Editing a nanobody against ferrous iron transport protein A

A tyrosine on a strand of ferrous iron transport protein A from Corynebacterium is the landmark of this site, with its ring beside the hydrophobic face of a helix. The binder is a nanobody of 122 residues, numbered sequentially rather than by an antibody scheme. Nothing here is measured in a lab: structures and outcomes alike are computed.

Target sequence: MDFKLDSVPLGEDVILAPIHHPMRRRLAELGIREGVKLRVTQRTSGGGRVIDINHTRYAIDAHTAAELIVRPVKEA

Starting nanobody: QVQLAESGGGLVQAGGSLRLSCAASGRTSILYAMGWFRQAPGKERDFVAGISLSSGSTYYADSVKGRFTITRDNYKNTLYLQMDSLKPEDTAVYYCKGGGKQIGGIRPLDVWGQGTLVTVSS

Backbone model:
């Protein structure tokens, strides 16, 4: 089941769903691509998020956190 | 993930020279800029020198202009700080920093090395 990134509880691992964004190629260069495992580690005061992908941390503004879609880590 | 590892610190007499190195490894393509900062005991971490990885433009704090030179070896992913005419007030822990490029509403957080101690004796 798909969620918005801004709905993910802190510390929960999730999988990034396909990105429908004009800059998805450039985001992939940052390591932000479909299928990566990520963890939300912090909420920021403006409604943004800090996420961790492969030990690299990214700040994500509130608008983008509401647009990115994630899935649960693979079901058993 | 990006790791930064500093080396080259030590004890040196006033007027002497040291060369600091910062080896970058991992997903270094996320970096847009690199630089050196320093922190003396009881003080905040202050900017020393920086370089844009896209343009190669260099920037220096006024206190080090003409004495310190920042350079980068593109093949080794290594940042250098040549420190000449060292003064006791240059004594500090020196940190390498990598800054990431913002794409849309997403920005890699800054990456810091562990630091290397430089002590300049009078």
């Amino acid at each position: 089941m798909d969620f918005k990134l801004d709905s993910v509880p802190l510390g929960e691992d999730v999988i990034l769903a396909p990105i429908h964004h004009p800059m998805r190629r450039r985001l992939a260069e940052l390591g932000i691509r479909e299928g990566v495992k990520l963890r939300v580690t912090q909420r920021t005061s403006g409604g943004g998020r800090v996420i961790d992908i492969n030990h690299t941390r990214y700040a994500i503004d509130a608008h983008t956190a509401a647009e990115l879609i994630v899935r649960p880590v693979k079901e058993a | 993930q990006v790791q930064l590892a500093e080396s080259g610190g030590g004890l040196v007499q006033a007027g002497g020279s040291l060369r600091l190195s910062c080896a970058a490894s991992g997903r270094t393509s996320i970096l847009y800029a690199m630089g050196w900062f320093r922190q003396a005991p009881g003080k905040e971490r202050d900017f020393v020198a920086g370089i844009s990885l896209s343009s190669g433009s260099t920037y220096y704090a006024d206190s080090v202009k003409g004495r310190f030179t920042i350079t980068r070896d593109n093949y080794k992913n290594t940042l250098y700080l040549q420190m000449d005419s060292l003064k006791p007030e240059d004594t500090a822990v020196y940190y390498c920093k990598g800054g990431g490029k913002q794409i849309g509403g997403i920005r890699p957080l800054d990456v810091w090395g562990q630091g290397t101690l430089v002590t300049v004796s009078s």

That tyrosine is the target's Tyr58. In the starting model, the nanobody's CDR3 loop runs along it, with binder Gly105, Arg107 and Leu109 making backbone-to-backbone hydrogen bonds to target Asp61, Ala59 and Arg57, respectively. Binder Ile103, Ile106 and Pro108 cover the neighboring hydrophobic surface, while Gln1 and CDR1 add contacts at the margins. Every edit is to the nanobody, and each mutant is built on and compared with the best design so far, initially this one.

The first mutant, Ile106Pro with Leu109Phe in CDR3, is predicted to bind far worse and is set aside. Ile106 nestles among target Leu27, Ile32, Tyr58, Ile60 and Thr64, while Leu109 lies against Arg57, Tyr58 and Ala59. After the edits, the nanobody cannot be placed reliably. Proline restricts the backbone and reaches less far than isoleucine, and phenylalanine adds bulk, so either could be responsible.

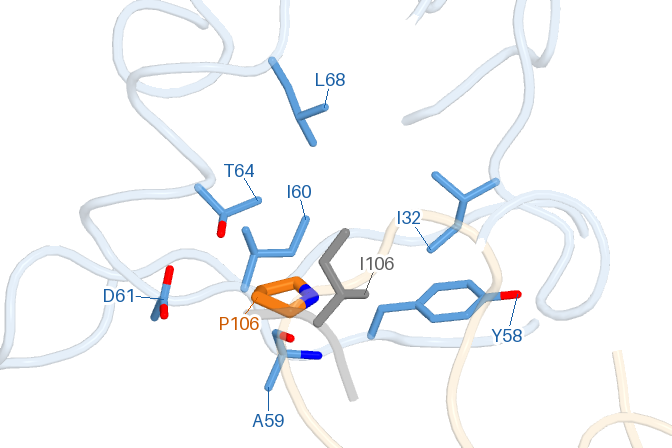
Ile106Pro laid onto the earlier pose near target Ile32, Tyr58, Ile60 and Thr64, with the old side chain gray, the new one orange and target residues blue. Each close-up shows one of several predicted models, with close polar atoms joined by dashes; a bond that most other predictions lack is treated as absent in the text.

Gly104Trp with Arg107Tyr, also in CDR3, is strongly disfavored by the calculation. Gly104 only grazes target Met23, and Arg107 holds target Ala59 through its backbone. The mutant has no dependable binding geometry. Tryptophan may crowd a spot that glycine fits easily, though the pairing leaves the tyrosine's part unknown.

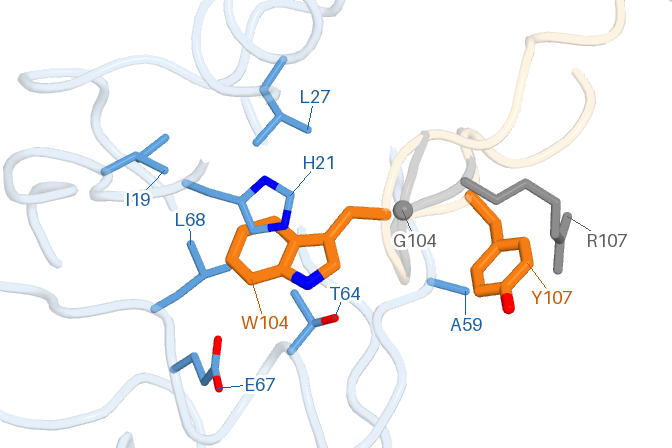
Gly104Trp and Arg107Tyr near target His21, Leu27, Ala59 and Thr64.

Lys101Arg leaves predicted binding about the same, so lysine stays. This CDR3 residue sits close to the target's Arg26, positive charge beside positive charge. Arginine keeps that pairing, which probably explains why so little changes.

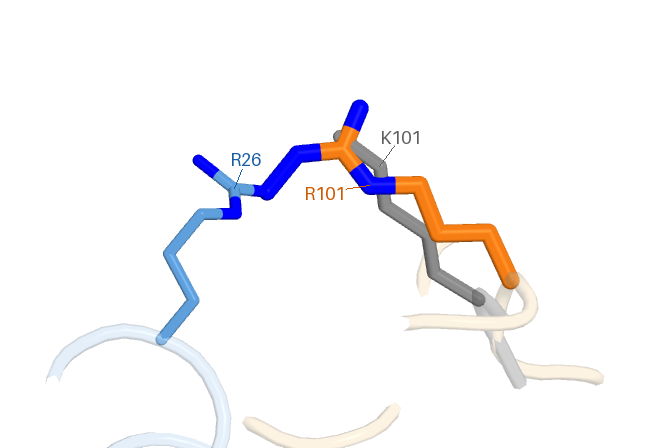
Lys101Arg beside target Arg26.

Ser29Glu in CDR1 with Ile103Val in CDR3 is predicted to improve binding, and this becomes the best design so far. Valine is a carbon shorter than isoleucine, yet it touches the same target residues: Met23, Arg26, Leu27 and Leu30. Binder Ser29 only brushes the target's Glu29, and its replacement makes no lasting contact. Elsewhere, binder Arg27 gains a hydrogen bond to target Tyr58 and is no longer close to the like charge of target Arg33. That rearrangement may help, but neither edit can be credited alone.

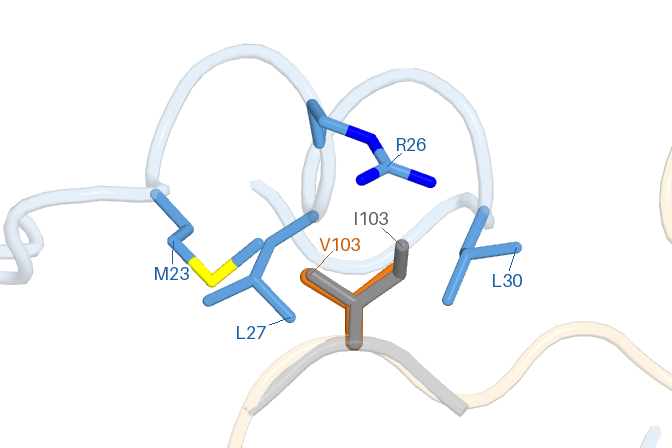
Ile103Val among target Met23, Arg26, Leu27 and Leu30.

With Gly104Arg and Gly105Ser together, the nanobody is predicted to bind much worse, and both glycines stay. The light touch on target Met23 and the backbone bond to target Asp61 give way to an uncertain placement. Glycine can adopt backbone angles that other residues resist, so this stretch of CDR3 may need that freedom at one or both positions.

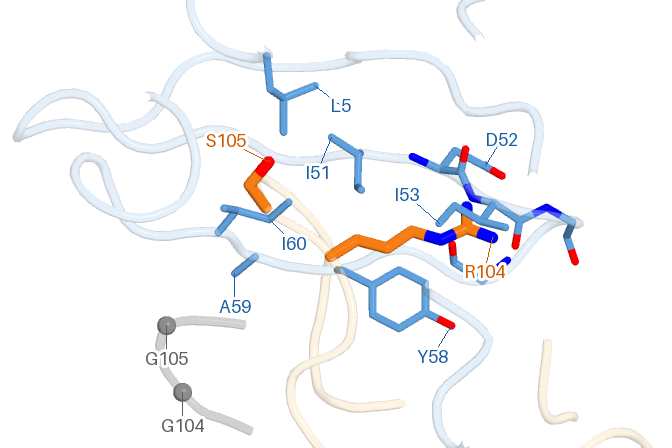
Gly104Arg and Gly105Ser laid onto the earlier pose, with target Asn54, Thr56, Tyr58 and Ile60 among the residues drawn.

Val103Phe is predicted to impair binding severely and is dropped. Valine fits against target Met23, Arg26, Leu27 and Leu30, whereas phenylalanine yields no trustworthy complex. Since both isoleucine and valine are accommodated, the likely problem is the size and flat shape of the ring. Being hydrophobic appears not to be enough for this patch.

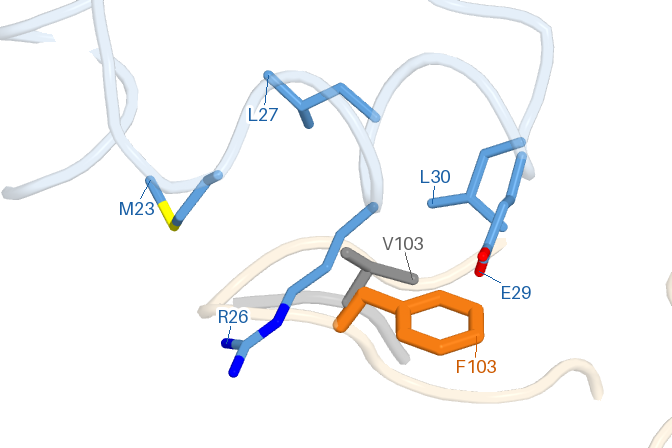
Val103Phe near target Met23, Arg26, Leu27 and Leu30.

The calculation strongly disfavors Gly105Arg. A positive side chain might seem a natural partner for the target's Asp61, but glycine's bond to that residue runs from backbone to backbone. With arginine, no settled arrangement emerges. This edit is made alone, so changing position 105 is enough to upset the modelled interface.

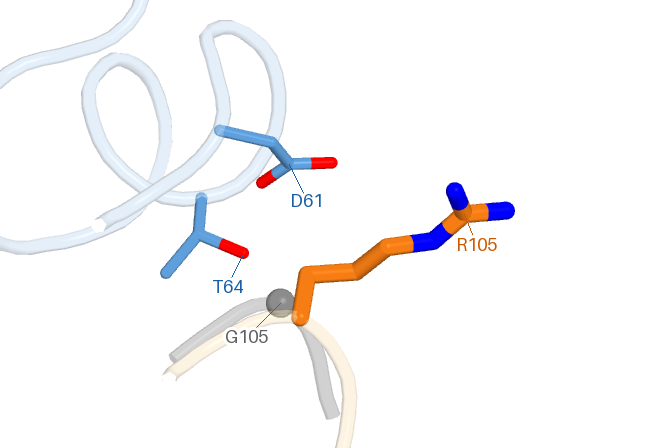
Gly105Arg beside target Asp61 and Thr64.

Gly105Ile combined with Leu109Phe is predicted to bind far worse. The original residues form backbone bonds to target Asp61 and Arg57, at opposite ends of the paired stretch, and the mutant cannot be positioned with confidence. Branched isoleucine is a poor substitute for a flexible glycine, which could account for the result. The effect of Phe109 itself remains unresolved.

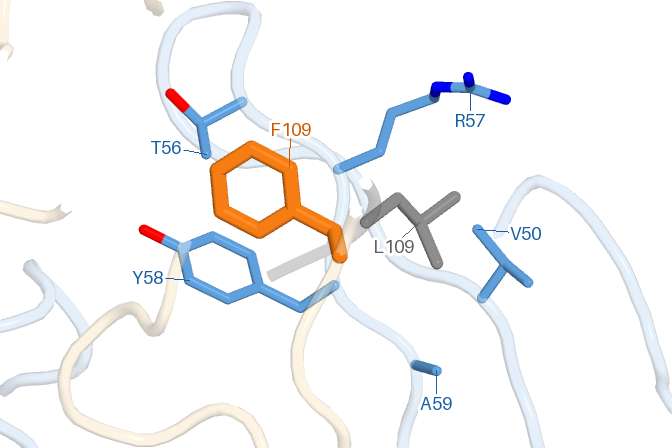
Leu109Phe laid onto the earlier pose near target Val50, Arg57, Tyr58 and Ala59.

Tyr32Asp in CDR1 is favored by the calculation and joins Glu29 and Val103 in the best design so far. Neither the tyrosine nor the aspartate makes a persistent contact with the target, so contacts do not explain the gain. Added negative charge might suit a site bearing Arg26, Arg33 and Arg57, or the smaller residue might let the binder's loops settle differently. Both ideas are conjecture.

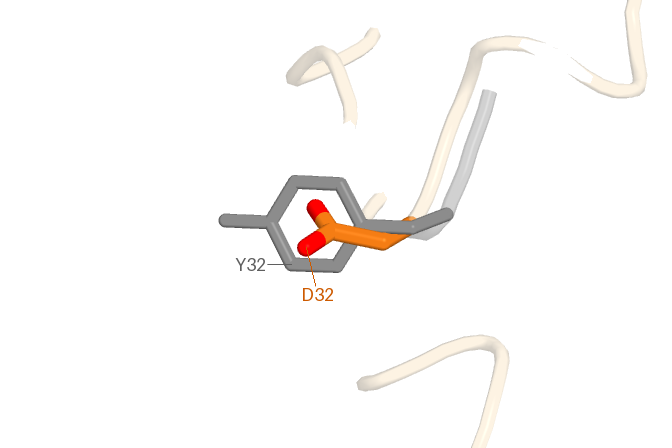
Tyr32Asp, with no target residue close enough to be drawn.

For Gly105Gln, the prediction is much worse binding. Glutamine is uncharged and able to form hydrogen bonds, yet the model loses its clear placement of the loop, including the backbone link to target Asp61. Arginine's charge therefore seems an unlikely explanation for the earlier result here. Limited room or an unusual backbone shape fits better.

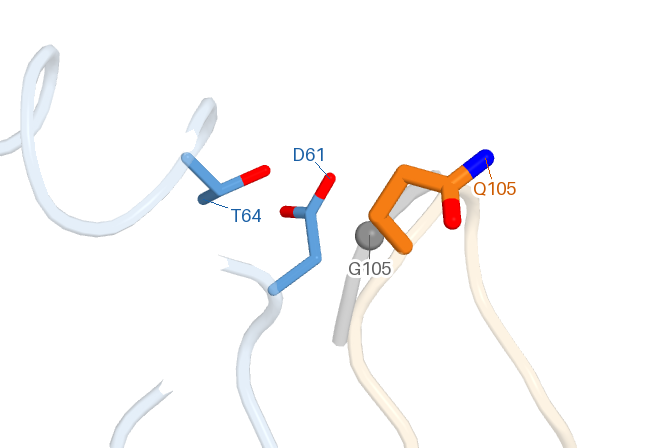
Gly105Gln beside target Asp61 and Thr64.

Gly99Pro, near the start of CDR3, is predicted to impair binding and is not kept. Neither residue has a steady contact with the target, but the interface shifts elsewhere. The backbone of binder Gly104 gains hydrogen bonds to target His21 and Thr64, and binder Asp110 gains one to the backbone of target Arg57. Meanwhile, binder Gln1 lets go of target His55 and Thr56, and binder Arg27 loses a hydrogen bond to the backbone of target Leu30. Proline's rigidity may reposition the loop, with the new bonds failing to make up for those lost.

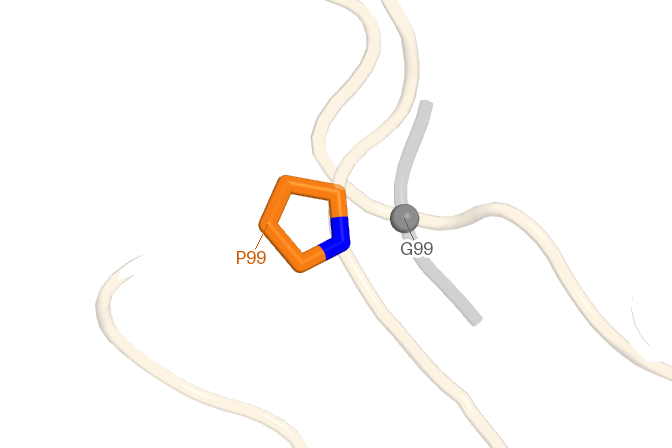
Gly99Pro, with no target residue near enough to appear.

Pro108His is predicted to bind far worse, so proline remains. This CDR3 residue rests against the target's Leu30 and Tyr58, where helix meets strand. With histidine, the complex has no reliable structure. A larger, polar ring is plausibly hard to fit between those side chains.

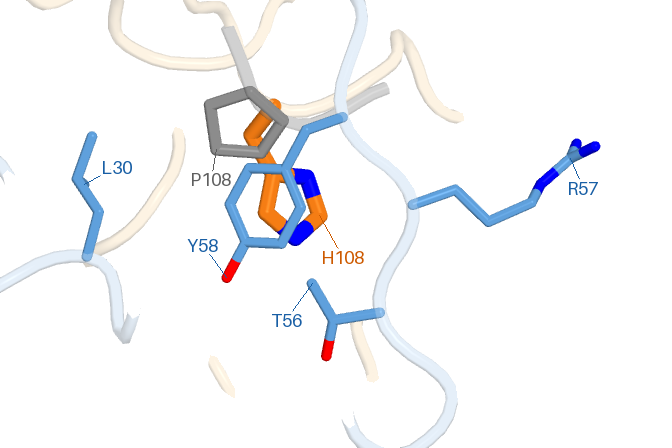
Pro108His near target Leu30, Thr56, Arg57 and Tyr58.

Pro108Ala is predicted to bind better, and it is carried into the best design so far. Alanine keeps the contact with target Tyr58 and gives up the one with target Leu30, so added contact does not explain the gain. Read alongside histidine, the result suggests a tight space that suits a small side chain. Freeing the backbone from proline's ring may also ease its pairing with the target strand.

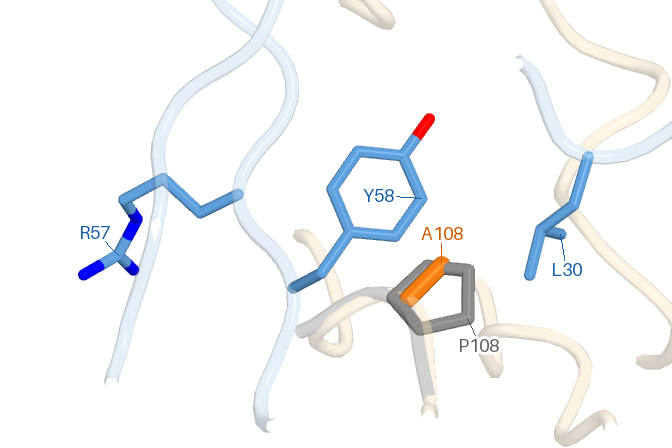
Pro108Ala near target Leu30, Arg57 and Tyr58.

Leu109Gln is disfavored by the calculation, and leucine is retained. Glutamine preserves the backbone hydrogen bond to target Arg57 and still leans on that residue, but it loses leucine's contacts with Tyr58 and Ala59. A polar amide probably covers this surface less well than a nonpolar side chain. The backbone bond appears to be only part of what this position contributes.

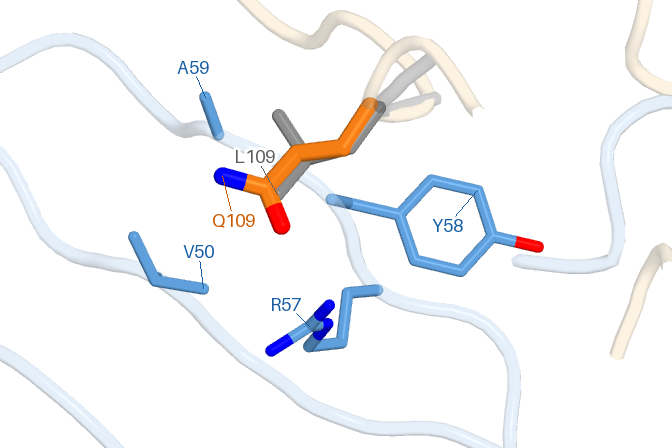
Leu109Gln near target Val50, Arg57, Tyr58 and Ala59.

Gly105Phe is predicted to impair binding heavily. Where glycine bonds to the backbone of target Asp61, the aromatic replacement leaves the nanobody without a convincing position. Charged, polar and hydrophobic residues have now each had this effect as single edits, suggesting that the loop needs glycine's lack of a side chain.

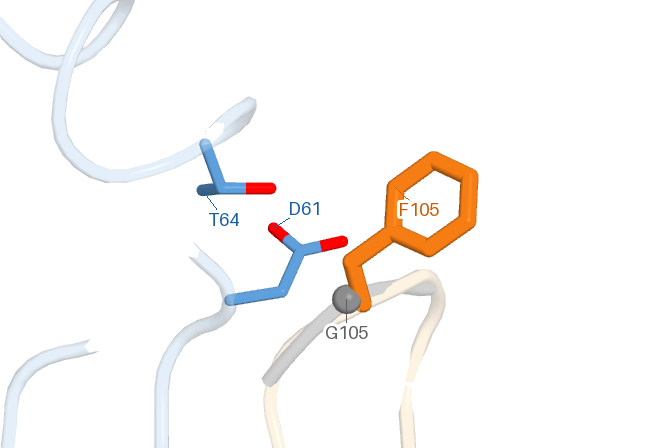
Gly105Phe beside target Asp61 and Thr64.

Val103Ala with Leu109Ile is predicted to bind worse and is set aside. Alanine reaches only target Arg26, giving up Met23, Leu27 and Leu30. Isoleucine keeps all of leucine's contacts and adds target Val50. Elsewhere, binder Ile30 loses touch with target Leu30, while binder Arg27 and the Gly104 backbone gain hydrogen bonds to target Thr56 and Thr64, respectively. The uncovered helix face is the likelier cost, although the two edits are not tested separately.

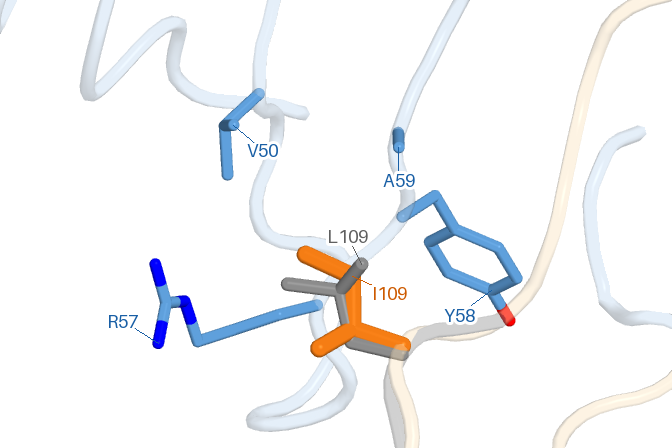
Leu109Ile near target Val50, Arg57, Tyr58 and Ala59.

The best design overall carries Ser29Glu, Tyr32Asp, Ile103Val and Pro108Ala. It is predicted to bind far better than the starting nanobody, with moderate confidence in the modelled interface.

Final nanobody: QVQLAESGGGLVQAGGSLRLSCAASGRTEILDAMGWFRQAPGKERDFVAGISLSSGSTYYADSVKGRFTITRDNYKNTLYLQMDSLKPEDTAVYYCKGGGKQVGGIRALDVWGQGTLVTVSS

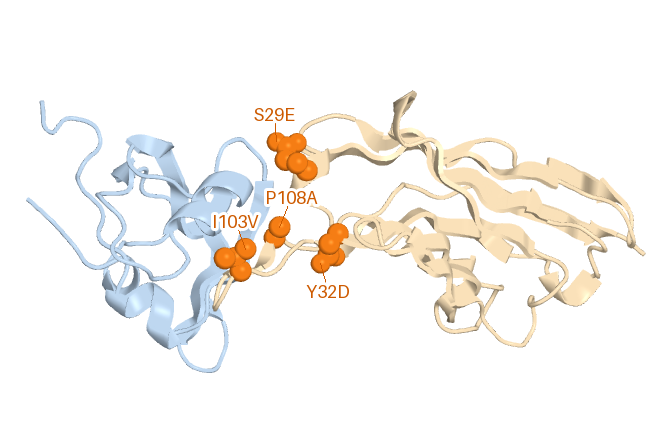
The whole final complex, with the target pale blue, the binder pale orange and the side chains that differ from the start as orange spheres.

The predictions favor a CDR3 that pairs its backbone with target Arg57, Ala59 and Asp61, through binder positions 109, 107 and 105, and fits modest nonpolar side chains around that pairing. Position 105 calls for glycine. Position 103 suits a medium, branched residue such as valine against target Met23, Arg26, Leu27 and Leu30. Position 108 does best with small alanine beside target Tyr58, and position 109 with leucine covering target Arg57, Tyr58 and Ala59. Binder Ile106 supplies a broad hydrophobic contact with target Leu27, Ile32, Tyr58, Ile60 and Thr64, though it is never edited alone.

At the margins of the final model, binder Gln1 holds target Asn54 and His55, and binder Ile30 and Lys101 touch target Leu30. Binder Arg27 hydrogen-bonds to target Tyr58 but is again near the like charge of Arg33. The calculation favors aspartate at binder position 32, and glutamate at 29 in company with Val103, without a direct contact to explain either.

The predictions argue against replacing binder Gly105, putting bulky rings at 103 or 108, making 109 polar or placing proline at 99. Replacing Gly104 and shrinking 103 to alanine also look risky, on the weaker evidence of paired edits.